Designing a minibinder against cytidine deaminase

Cytidine deaminase is an enzyme that converts cytidine to uridine. The site considered here comprised its first helix, the neighbouring strands, the end of another helix and nearby loops.

Target sequence: MKQQLKEELTLTAIQAAQVAYAPYSRFQVGAALLSKSGVTYQGVNVENASYGLTICAERSAIFSAISDGQRQFELIAVASPGGVAPCGACRQVLHEFAPDIQVLLIDTSGEKQVSELSLGMLLPHAFSGSDKD

Starting binder, 76 residues: GKRMKAFFDLFFRILKRQFAAIKLSAERRLRVGVARRGPGKKKEIEKEVKAAAKRRRKRAIKQTFEVVLQHFLENQ

Folding the sequences together gives this model.
């Protein structure tokens, strides 16, 4: 069921966050990305001393999925302290492959509060490669 | 009992999806590795890919058990 998938991805994102590389901020983020083929890909933030080179968990996850040949995605869960929404760059990268993907934001502080929204709500003016429409 | 069944149902559902990802990655690594190194290296590449997949599965089992256990302890 759909709710079971959300529970599964939530715990997968929390698990992934445990191996994030965030020595500079100590802000550990994990992502779990579900392909429409039913496969789950994990990503974590990977910080760099030059902060512009930092790769977010969401991009880590989708890059792994694309590398395995996946192209269609249904759901992404992102676990962080405070349940922080994806940054603009991550929203744009997700939009390239799944403009209507459902996003779960999991607050890992306290009781694991979960918020749901669609990517379209986060990025209403995204550039699309389908400019011909 | 029912708690233990619910625990392992969730545990195996999560693990099944992660194992599917590991399998697809292993299949891709074999195909790409043979294309790059030649068909004469296929057996060696299979051994390397299988070893890596085994390590990833072992890690997934441990990490999934830990997170599911914590989930059930917090939501008694």
């Amino acid at each position: 069921m759909k709710q079971q998938l959300k529970e599964e991805l939530t715990l997968t994102a929390i698990q992934a966050a445990q191996v994030a590389y965030a020595p500079y901020s100590r802000f550990q983020v994990g992502a779990a990305l579900l392909s429409k083929s039913g496969v789950t890909y994990q990503g974590v933030n990977v910080e760099n001393a030059s902060y512009g080179l930092t790769i977010c968990a969401e991009r880590s996850a989708i890059f792994s999925a694309i590398s395995d040949g996946q192209r269609q995605f249904e759901l992404i869960a992102v676990a962080s302290p405070g349940g922080v929404a994806p940054c603009g760059a991550c929203r744009q990268v997700l939009h390239e492959f799944a403009p209507d993907i459902q996003v779960l934001l999991i607050d890992t502080s306290g009781e694991k509060q979960v918020s749901e929204l669609s990517l379209g709500m986060l990025l209403p003016h995204a550039f699309s490669g389908s400019d011909k429409d | 009992g029912k708690r233990m069944k619910a625990f392992f149902d969730l545990f195996f559902r999560i693990l099944k999806r992660q194992f599917a990802a590991i399998k697809l990655s292993a299949e891709r690594r074999l195909r790409v590795g043979v294309a790059r190194r030649g068909p004469g290296k296929k057996k060696e590449i299979e051994k390397e890919v299988k070893a890596a997949a085994k390590r990833r599965r072992k890690r997934a089992i441990k990490q999934t058990f830990e997170v599911v256990l914590q989930h059930f302890l917090e939501n008694q």

Every structure and every judgement about binding came from computation, and nothing was measured. The starting binder, built on two helices, could not be placed reliably on the target. Each variant was made from the best design so far, called the reference, and compared with it.

When L24F was introduced into the binder's first helix, the predicted complex was weaker. Phenylalanine is larger and flatter than leucine, but neither design had a dependable pose, so no contact explained the decline.

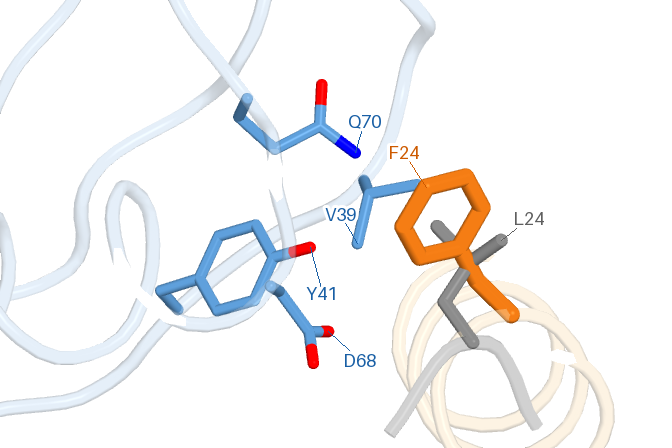
L24F near target Val39, Tyr41, Asp68 and Gln70, with the old side chain gray, the new one orange and target residues blue. The close-ups each come from a single predicted structure, whose polar contacts are dashed; the text follows the consensus of the predictions, so the two can differ.

For Q63N and H71F, both in the second helix, the direction of predicted binding was downward. One substitution shortened an amide side chain and the other replaced a polar ring with a nonpolar one. Placement remained uncertain, and their effects could not be separated.

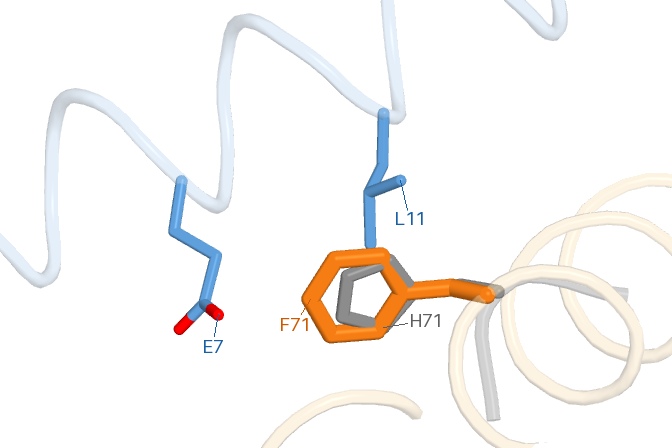
H71F with target Glu7 and Leu11.

Once A20G was made, the binder was predicted to grip the target far more tightly than the reference did. A defined pose appeared, with binder Gly20, in the first helix, just grazing target Val39. Glycine usually costs a helix some stability, but removing the methyl group may have let this one settle closer to the target's strand. This variant became the reference.

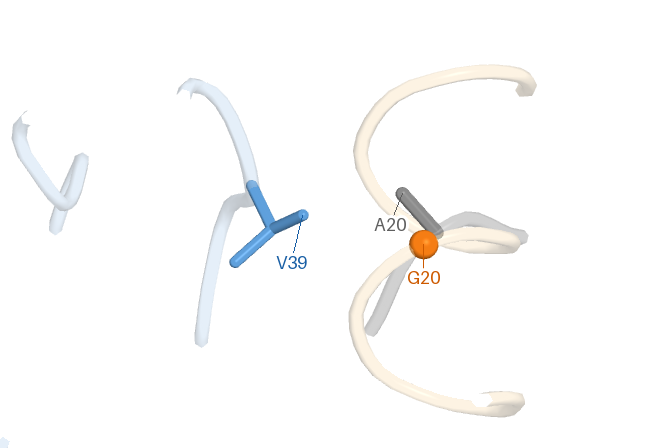
A20G beside target Val39.

With I14M and Q18R in place, predicted binding was far weaker than for the reference. In the first helix, binder Ile14 had rested against target Glu8 and Leu11, and binder Gln18 had formed a hydrogen bond with target Gln42. With a flexible methionine and a long, charged arginine there, the pose became unreliable. Either substitution could have been responsible.

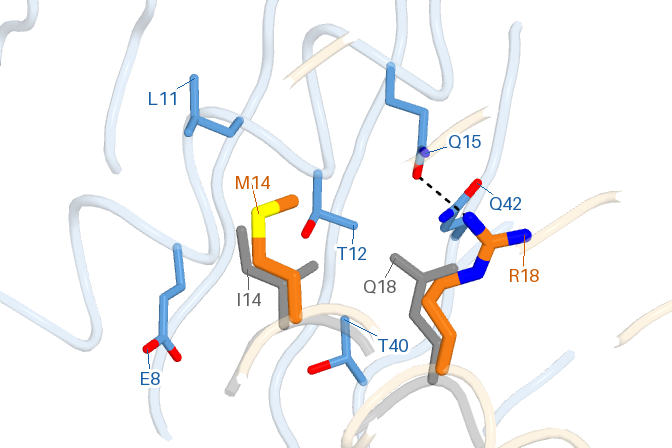
I14M and Q18R among target Glu8, Leu11, Thr12, Gln15, Thr40 and Gln42.

With I14M and V67A, the modelled association deteriorated sharply. Binder Met14 kept the isoleucine's contacts and also reached target Thr12. On the second helix, however, binder Val67 had covered target Leu11, Ile14 and Gln15, whereas alanine only brushed Gln15. Lost nonpolar packing was a plausible cause, although the methionine may have contributed.

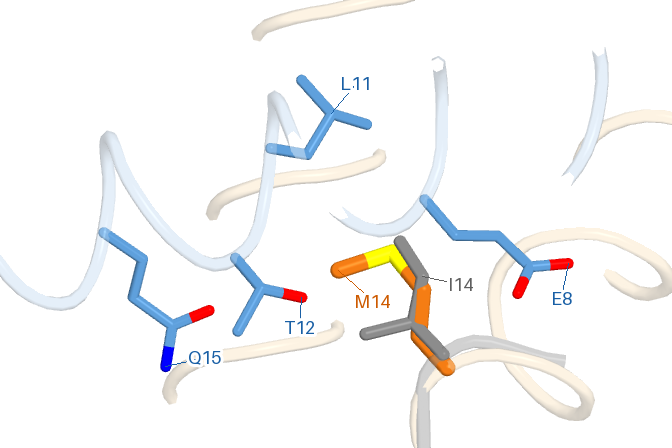
I14M with target Glu8, Leu11, Thr12 and Gln15.

The combination of I14V, R28P and V68L was expected to weaken the complex greatly, and it left no trustworthy pose. Binder Arg28, in the first helix, had formed a salt bridge with target Asp68 and a hydrogen bond to the backbone of target Ser67. A proline side chain can do neither, and it tends to disrupt helices. Binder Ile14 was also shortened, and binder Val68, which had grazed target Leu11, was enlarged, so proline was only one suspect.

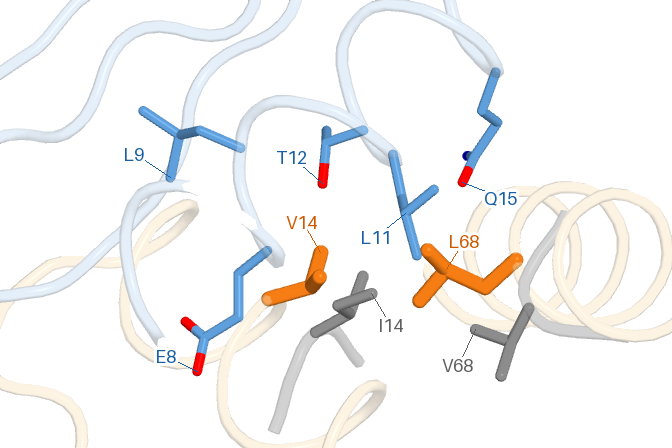
I14V and V68L, laid onto the earlier design's pose, near target Glu8, Leu9, Leu11, Thr12 and Gln15.

When L10K and L24A were introduced, the predicted complex was much weaker. Binder Leu10 had lain against target Glu7 and Leu11, and binder Leu24 against target Asp68. The substitutions removed a branched nonpolar group from each end of the first helix's contact surface, and the pose was no longer well defined. Lysine might have seemed a natural partner for the nearby glutamates, but this variant showed no such benefit.

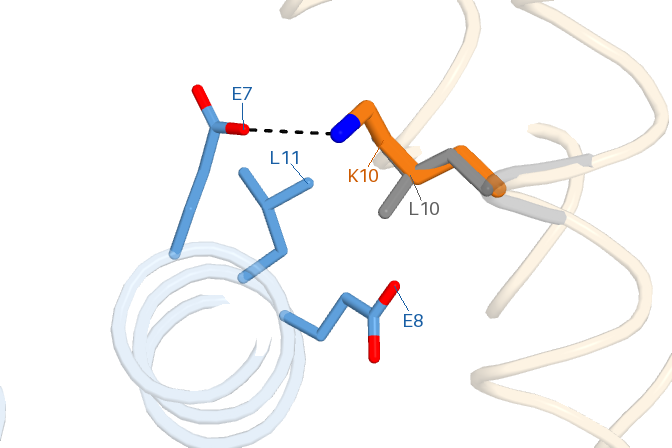
L10K facing target Glu7, Glu8 and Leu11.

For L10I alone, predicted binding moved downward. Binder Ile10 still met target Glu7 and Leu11 and added Glu8, but binder Thr64, on the second helix, lost its hydrogen bond to target Gln15. Isoleucine branches closer to the backbone than leucine, and that difference in shape may have shifted the binder enough to disturb a distant contact.

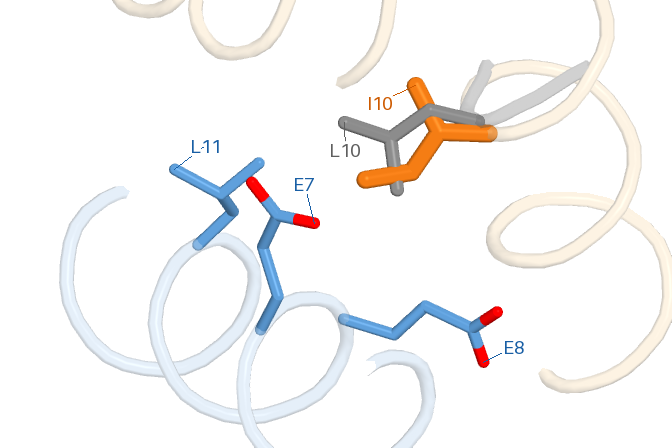
L10I against target Glu7, Glu8 and Leu11.

Once R17I, A21V and E74D were made, the modelled grip was far looser than that of the reference. Binder Arg17 had linked the target's first helix to its strands, forming a salt bridge with Glu8, lying against Leu34 and hydrogen bonding to the backbone of Gly38, while its own backbone bonded to that of Thr40. Isoleucine offered only packing against target Glu8 and Thr40. Binder Val21 met target Gln42, where alanine had met Tyr41, and binder Asp74 preserved the salt bridge to target Lys112.

Elsewhere, binder Gln18 and Leu24 gained contacts with target Gln15 and Tyr41 respectively, while binder Arg28 left target Ser67 and binder Val67 left target Ile14. The pattern suggested a displaced binder, though no single substitution could be blamed.

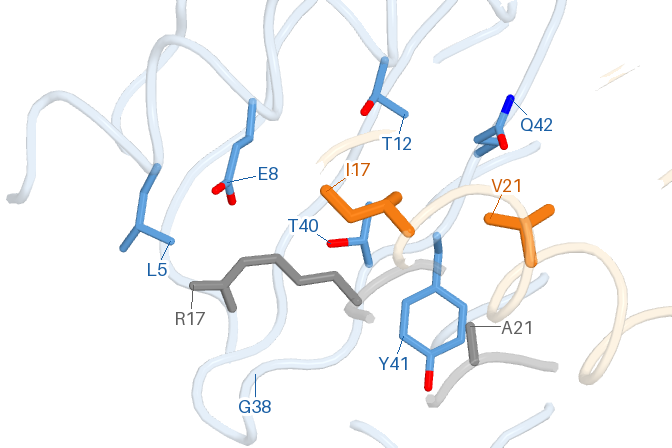
R17I and A21V among target Leu5, Glu8, Thr12, Gly38, Thr40, Tyr41 and Gln42.

With A21K in place, predicted binding fell far below that of the reference. Binder Ala21 had sat against target Tyr41, and with lysine no reliable pose was found. The first helix probably approached too closely here to accommodate a long, charged side chain.

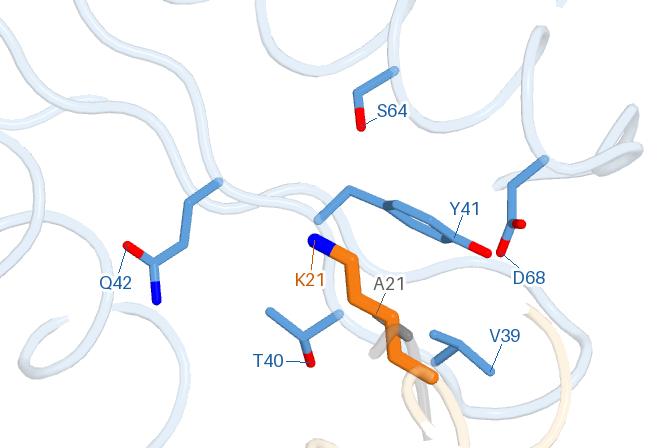
A21K with target Val39, Thr40, Tyr41, Gln42, Ser64 and Asp68.

With L24V, E66K and V67A, the computed association deteriorated. Binder Val24 maintained contact with target Asp68, and binder Lys66 skimmed target Gln18, where the glutamate had had no lasting partner. Binder Ala67 kept target Gln15 but gave up Leu11 and Ile14, and the hydrogen bond from binder Thr64 to target Gln15 disappeared. V67A had again accompanied a decline, although it was never tested alone.

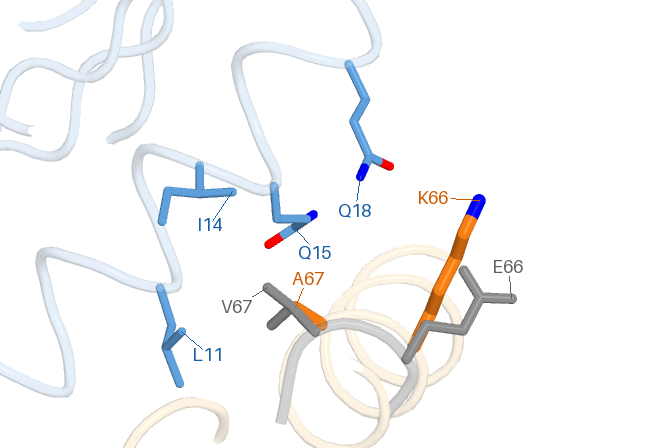
V67A and E66K near target Leu11, Ile14, Gln15 and Gln18.

The substitution L10F was expected to weaken the complex severely. The fit of binder Leu10 against target Glu7 and Leu11 gave way to an uncertain pose. Since both isoleucine and phenylalanine had fared worse, this position appeared to need leucine's shape as well as its nonpolar character.

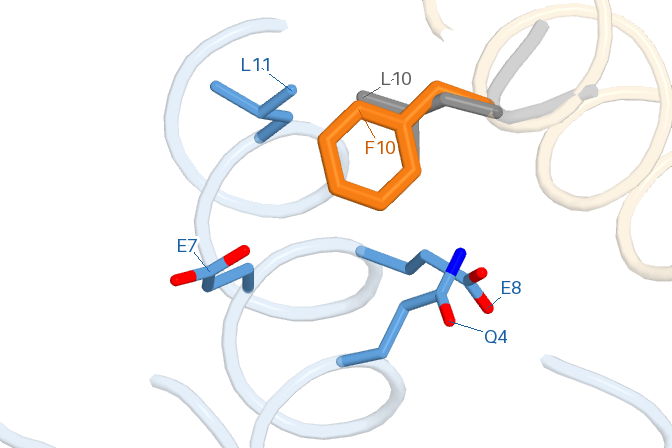
L10F beside target Gln4, Glu7, Glu8 and Leu11.

When R17W was introduced, the predicted complex was far weaker, and the binder could no longer be placed with confidence. Tryptophan has no charge to pair with target Glu8, and its rigid rings are poorly suited to reaching the backbone of target Gly38. This single substitution supported the inference that binder Arg17 was an anchor.

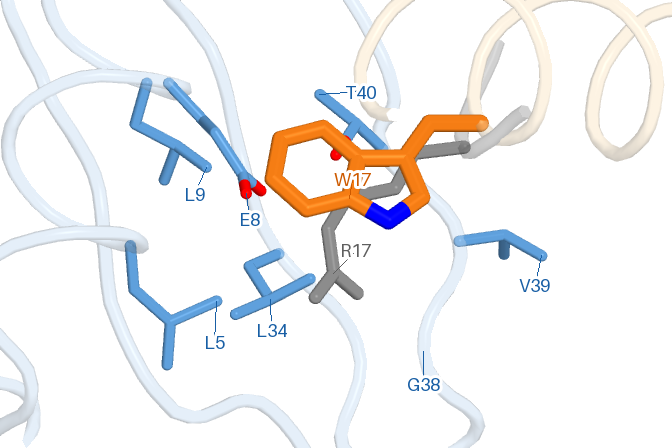
R17W, laid onto the earlier design's pose, with target Leu5, Glu8, Leu9, Leu34, Gly38, Val39 and Thr40.

For F11L, L24Y and K62R, the direction of predicted binding was upward. Binder Tyr24 lay against target Val39, a more natural partner for a large ring than the charged Asp68 that leucine had touched. Binder Thr64 gained a backbone hydrogen bond to target Gln15, while binder Arg28 lost its packing against target Ser67. Binder positions 11 and 62 had no persistent target contact before or after, but they could have acted through the fold, so tyrosine could not take sole credit. All three substitutions passed into the new reference.

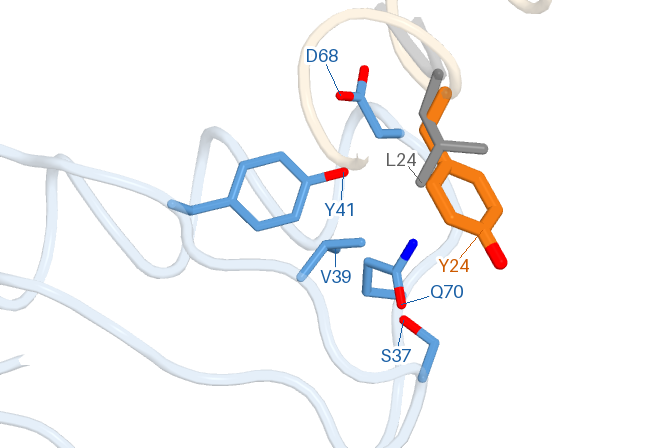
L24Y near target Ser37, Val39, Tyr41, Asp68 and Gln70.

Once R13Y was made, the binder was predicted to hold the target far more loosely. Binder Arg13, in the first helix, had rested on target Gln4 and Glu8 and formed salt bridges with Glu7 and Glu8. Neutral tyrosine could not complement this acidic patch, which probably explained why a well-defined pose was lost.

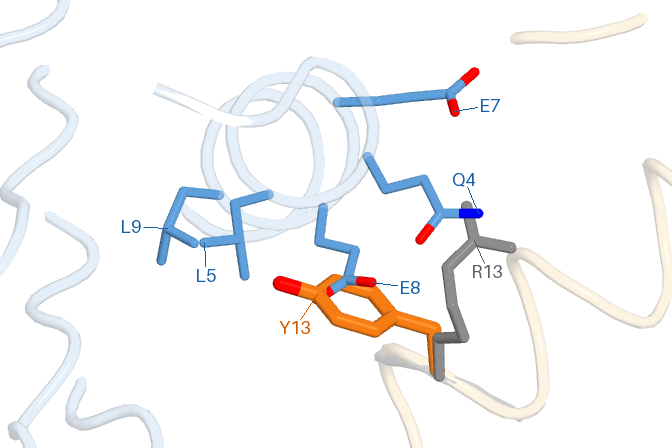
R13Y, laid onto the earlier design's pose, with target Gln4, Leu5, Glu7, Glu8 and Leu9.

With Q18L and Y24I in place, predicted binding was stronger than for the reference. Binder Leu18 traded the glutamine's hydrogen bond to target Gln42 for packing against Thr40 and Gln42. An exposed hydrogen bond competes with water, so covering that surface may have been worth more. Binder Ile24 touched both target Val39 and Asp68. Binder Arg28 again lay against target Ser67, although binder Arg13 lost its salt bridge to target Glu7. The pair was carried forward as the reference.

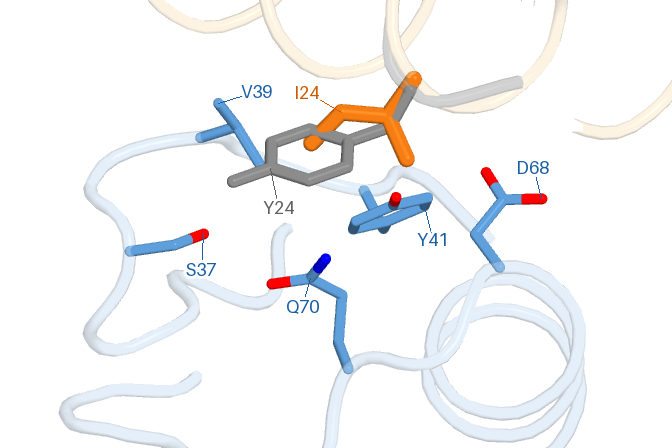
Y24I near target Ser37, Val39, Tyr41, Asp68 and Gln70.

With A6E, I24Y and A52R, the modelled association held about level. Binder Tyr24 reached target Val39 and Asp68 just as isoleucine had, though binder Arg28 no longer rested on target Ser67. Binder positions 6 and 52 made no sustained target contact. Position 24 seemed to accept either residue, which hinted that Q18L had mattered more in the preceding gain. The reference was kept.

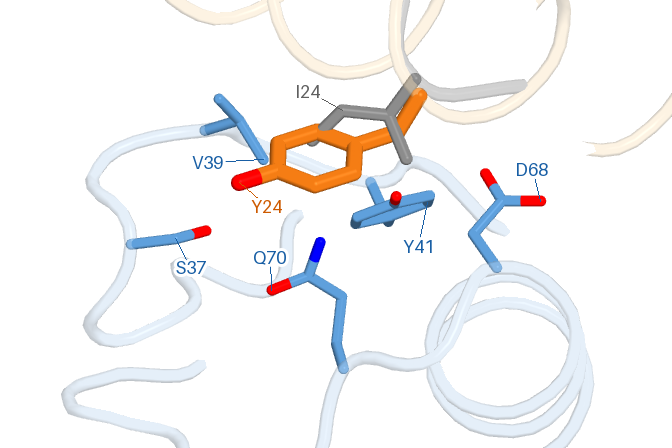
I24Y with target Ser37, Val39, Tyr41, Asp68 and Gln70.

The substitution E46K was expected to leave the complex essentially unchanged. Binder position 46, on the second helix, made no steady contact with the target as either residue, so reversing its charge probably had little to act on. The reference again stood.

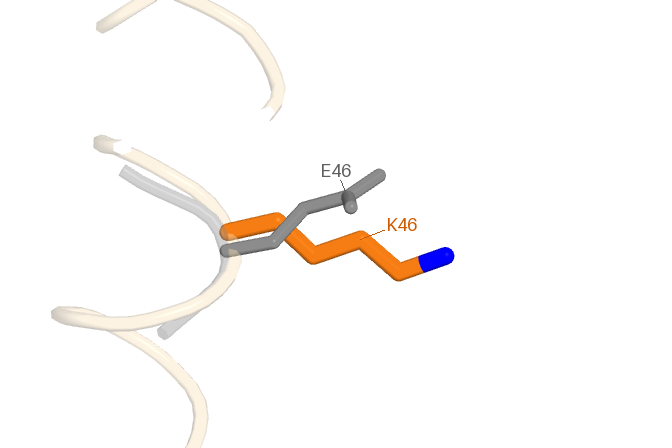
E46K, with no target residue close enough to be drawn.

The best design overall was therefore the variant that introduced Q18L and Y24I. It differed from the start by F11L, Q18L, A20G, L24I and K62R, had a confidently modelled interface, and was predicted to bind far better.

Final binder: GKRMKAFFDLLFRILKRLFGAIKISAERRLRVGVARRGPGKKKEIEKEVKAAAKRRRKRAIRQTFEVVLQHFLENQ

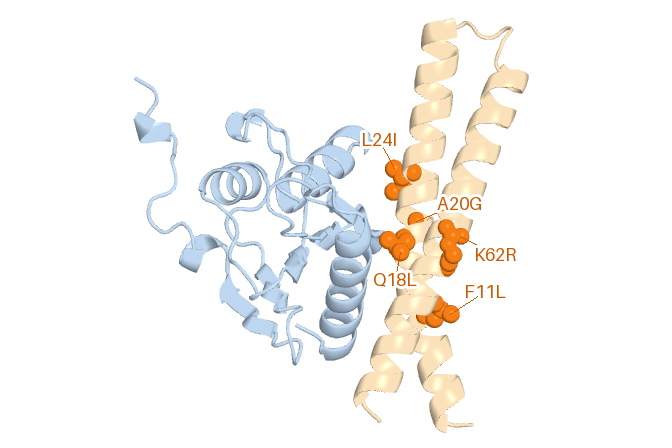
The whole final complex, with the target pale blue, the binder pale orange and side chains that differ from the start as orange spheres.

On the binder's first helix, the predictions favored arginines at 13 and 17 facing target Glu8, with Arg17 also reaching the strand backbone. Arg28 paired with target Asp68, though it was never varied alone. Nonpolar packing came from binder Leu10 and Ile14 over target Leu11, from Leu18 over target Thr40 and Gln42, and from isoleucine or tyrosine at 24 against target Val39. Small residues were favored where the helix met the strand, with glycine at 20 and alanine at 21.

On the second helix, the favored design kept Val67 against target Leu11, Ile14 and Gln15. Binder Gln63 and Thr64 hydrogen bonded to target Gln15, binder His71 did so to target Glu7, and binder Glu74 paired with target Lys112. The predictions argued against aromatic rings at binder positions 10, 13 and 17, isoleucine at 10 and a long, charged side chain at 21. Less certainly, because they came with other substitutions, they also disfavored replacing Ile14, putting proline at 28 and shrinking Val67.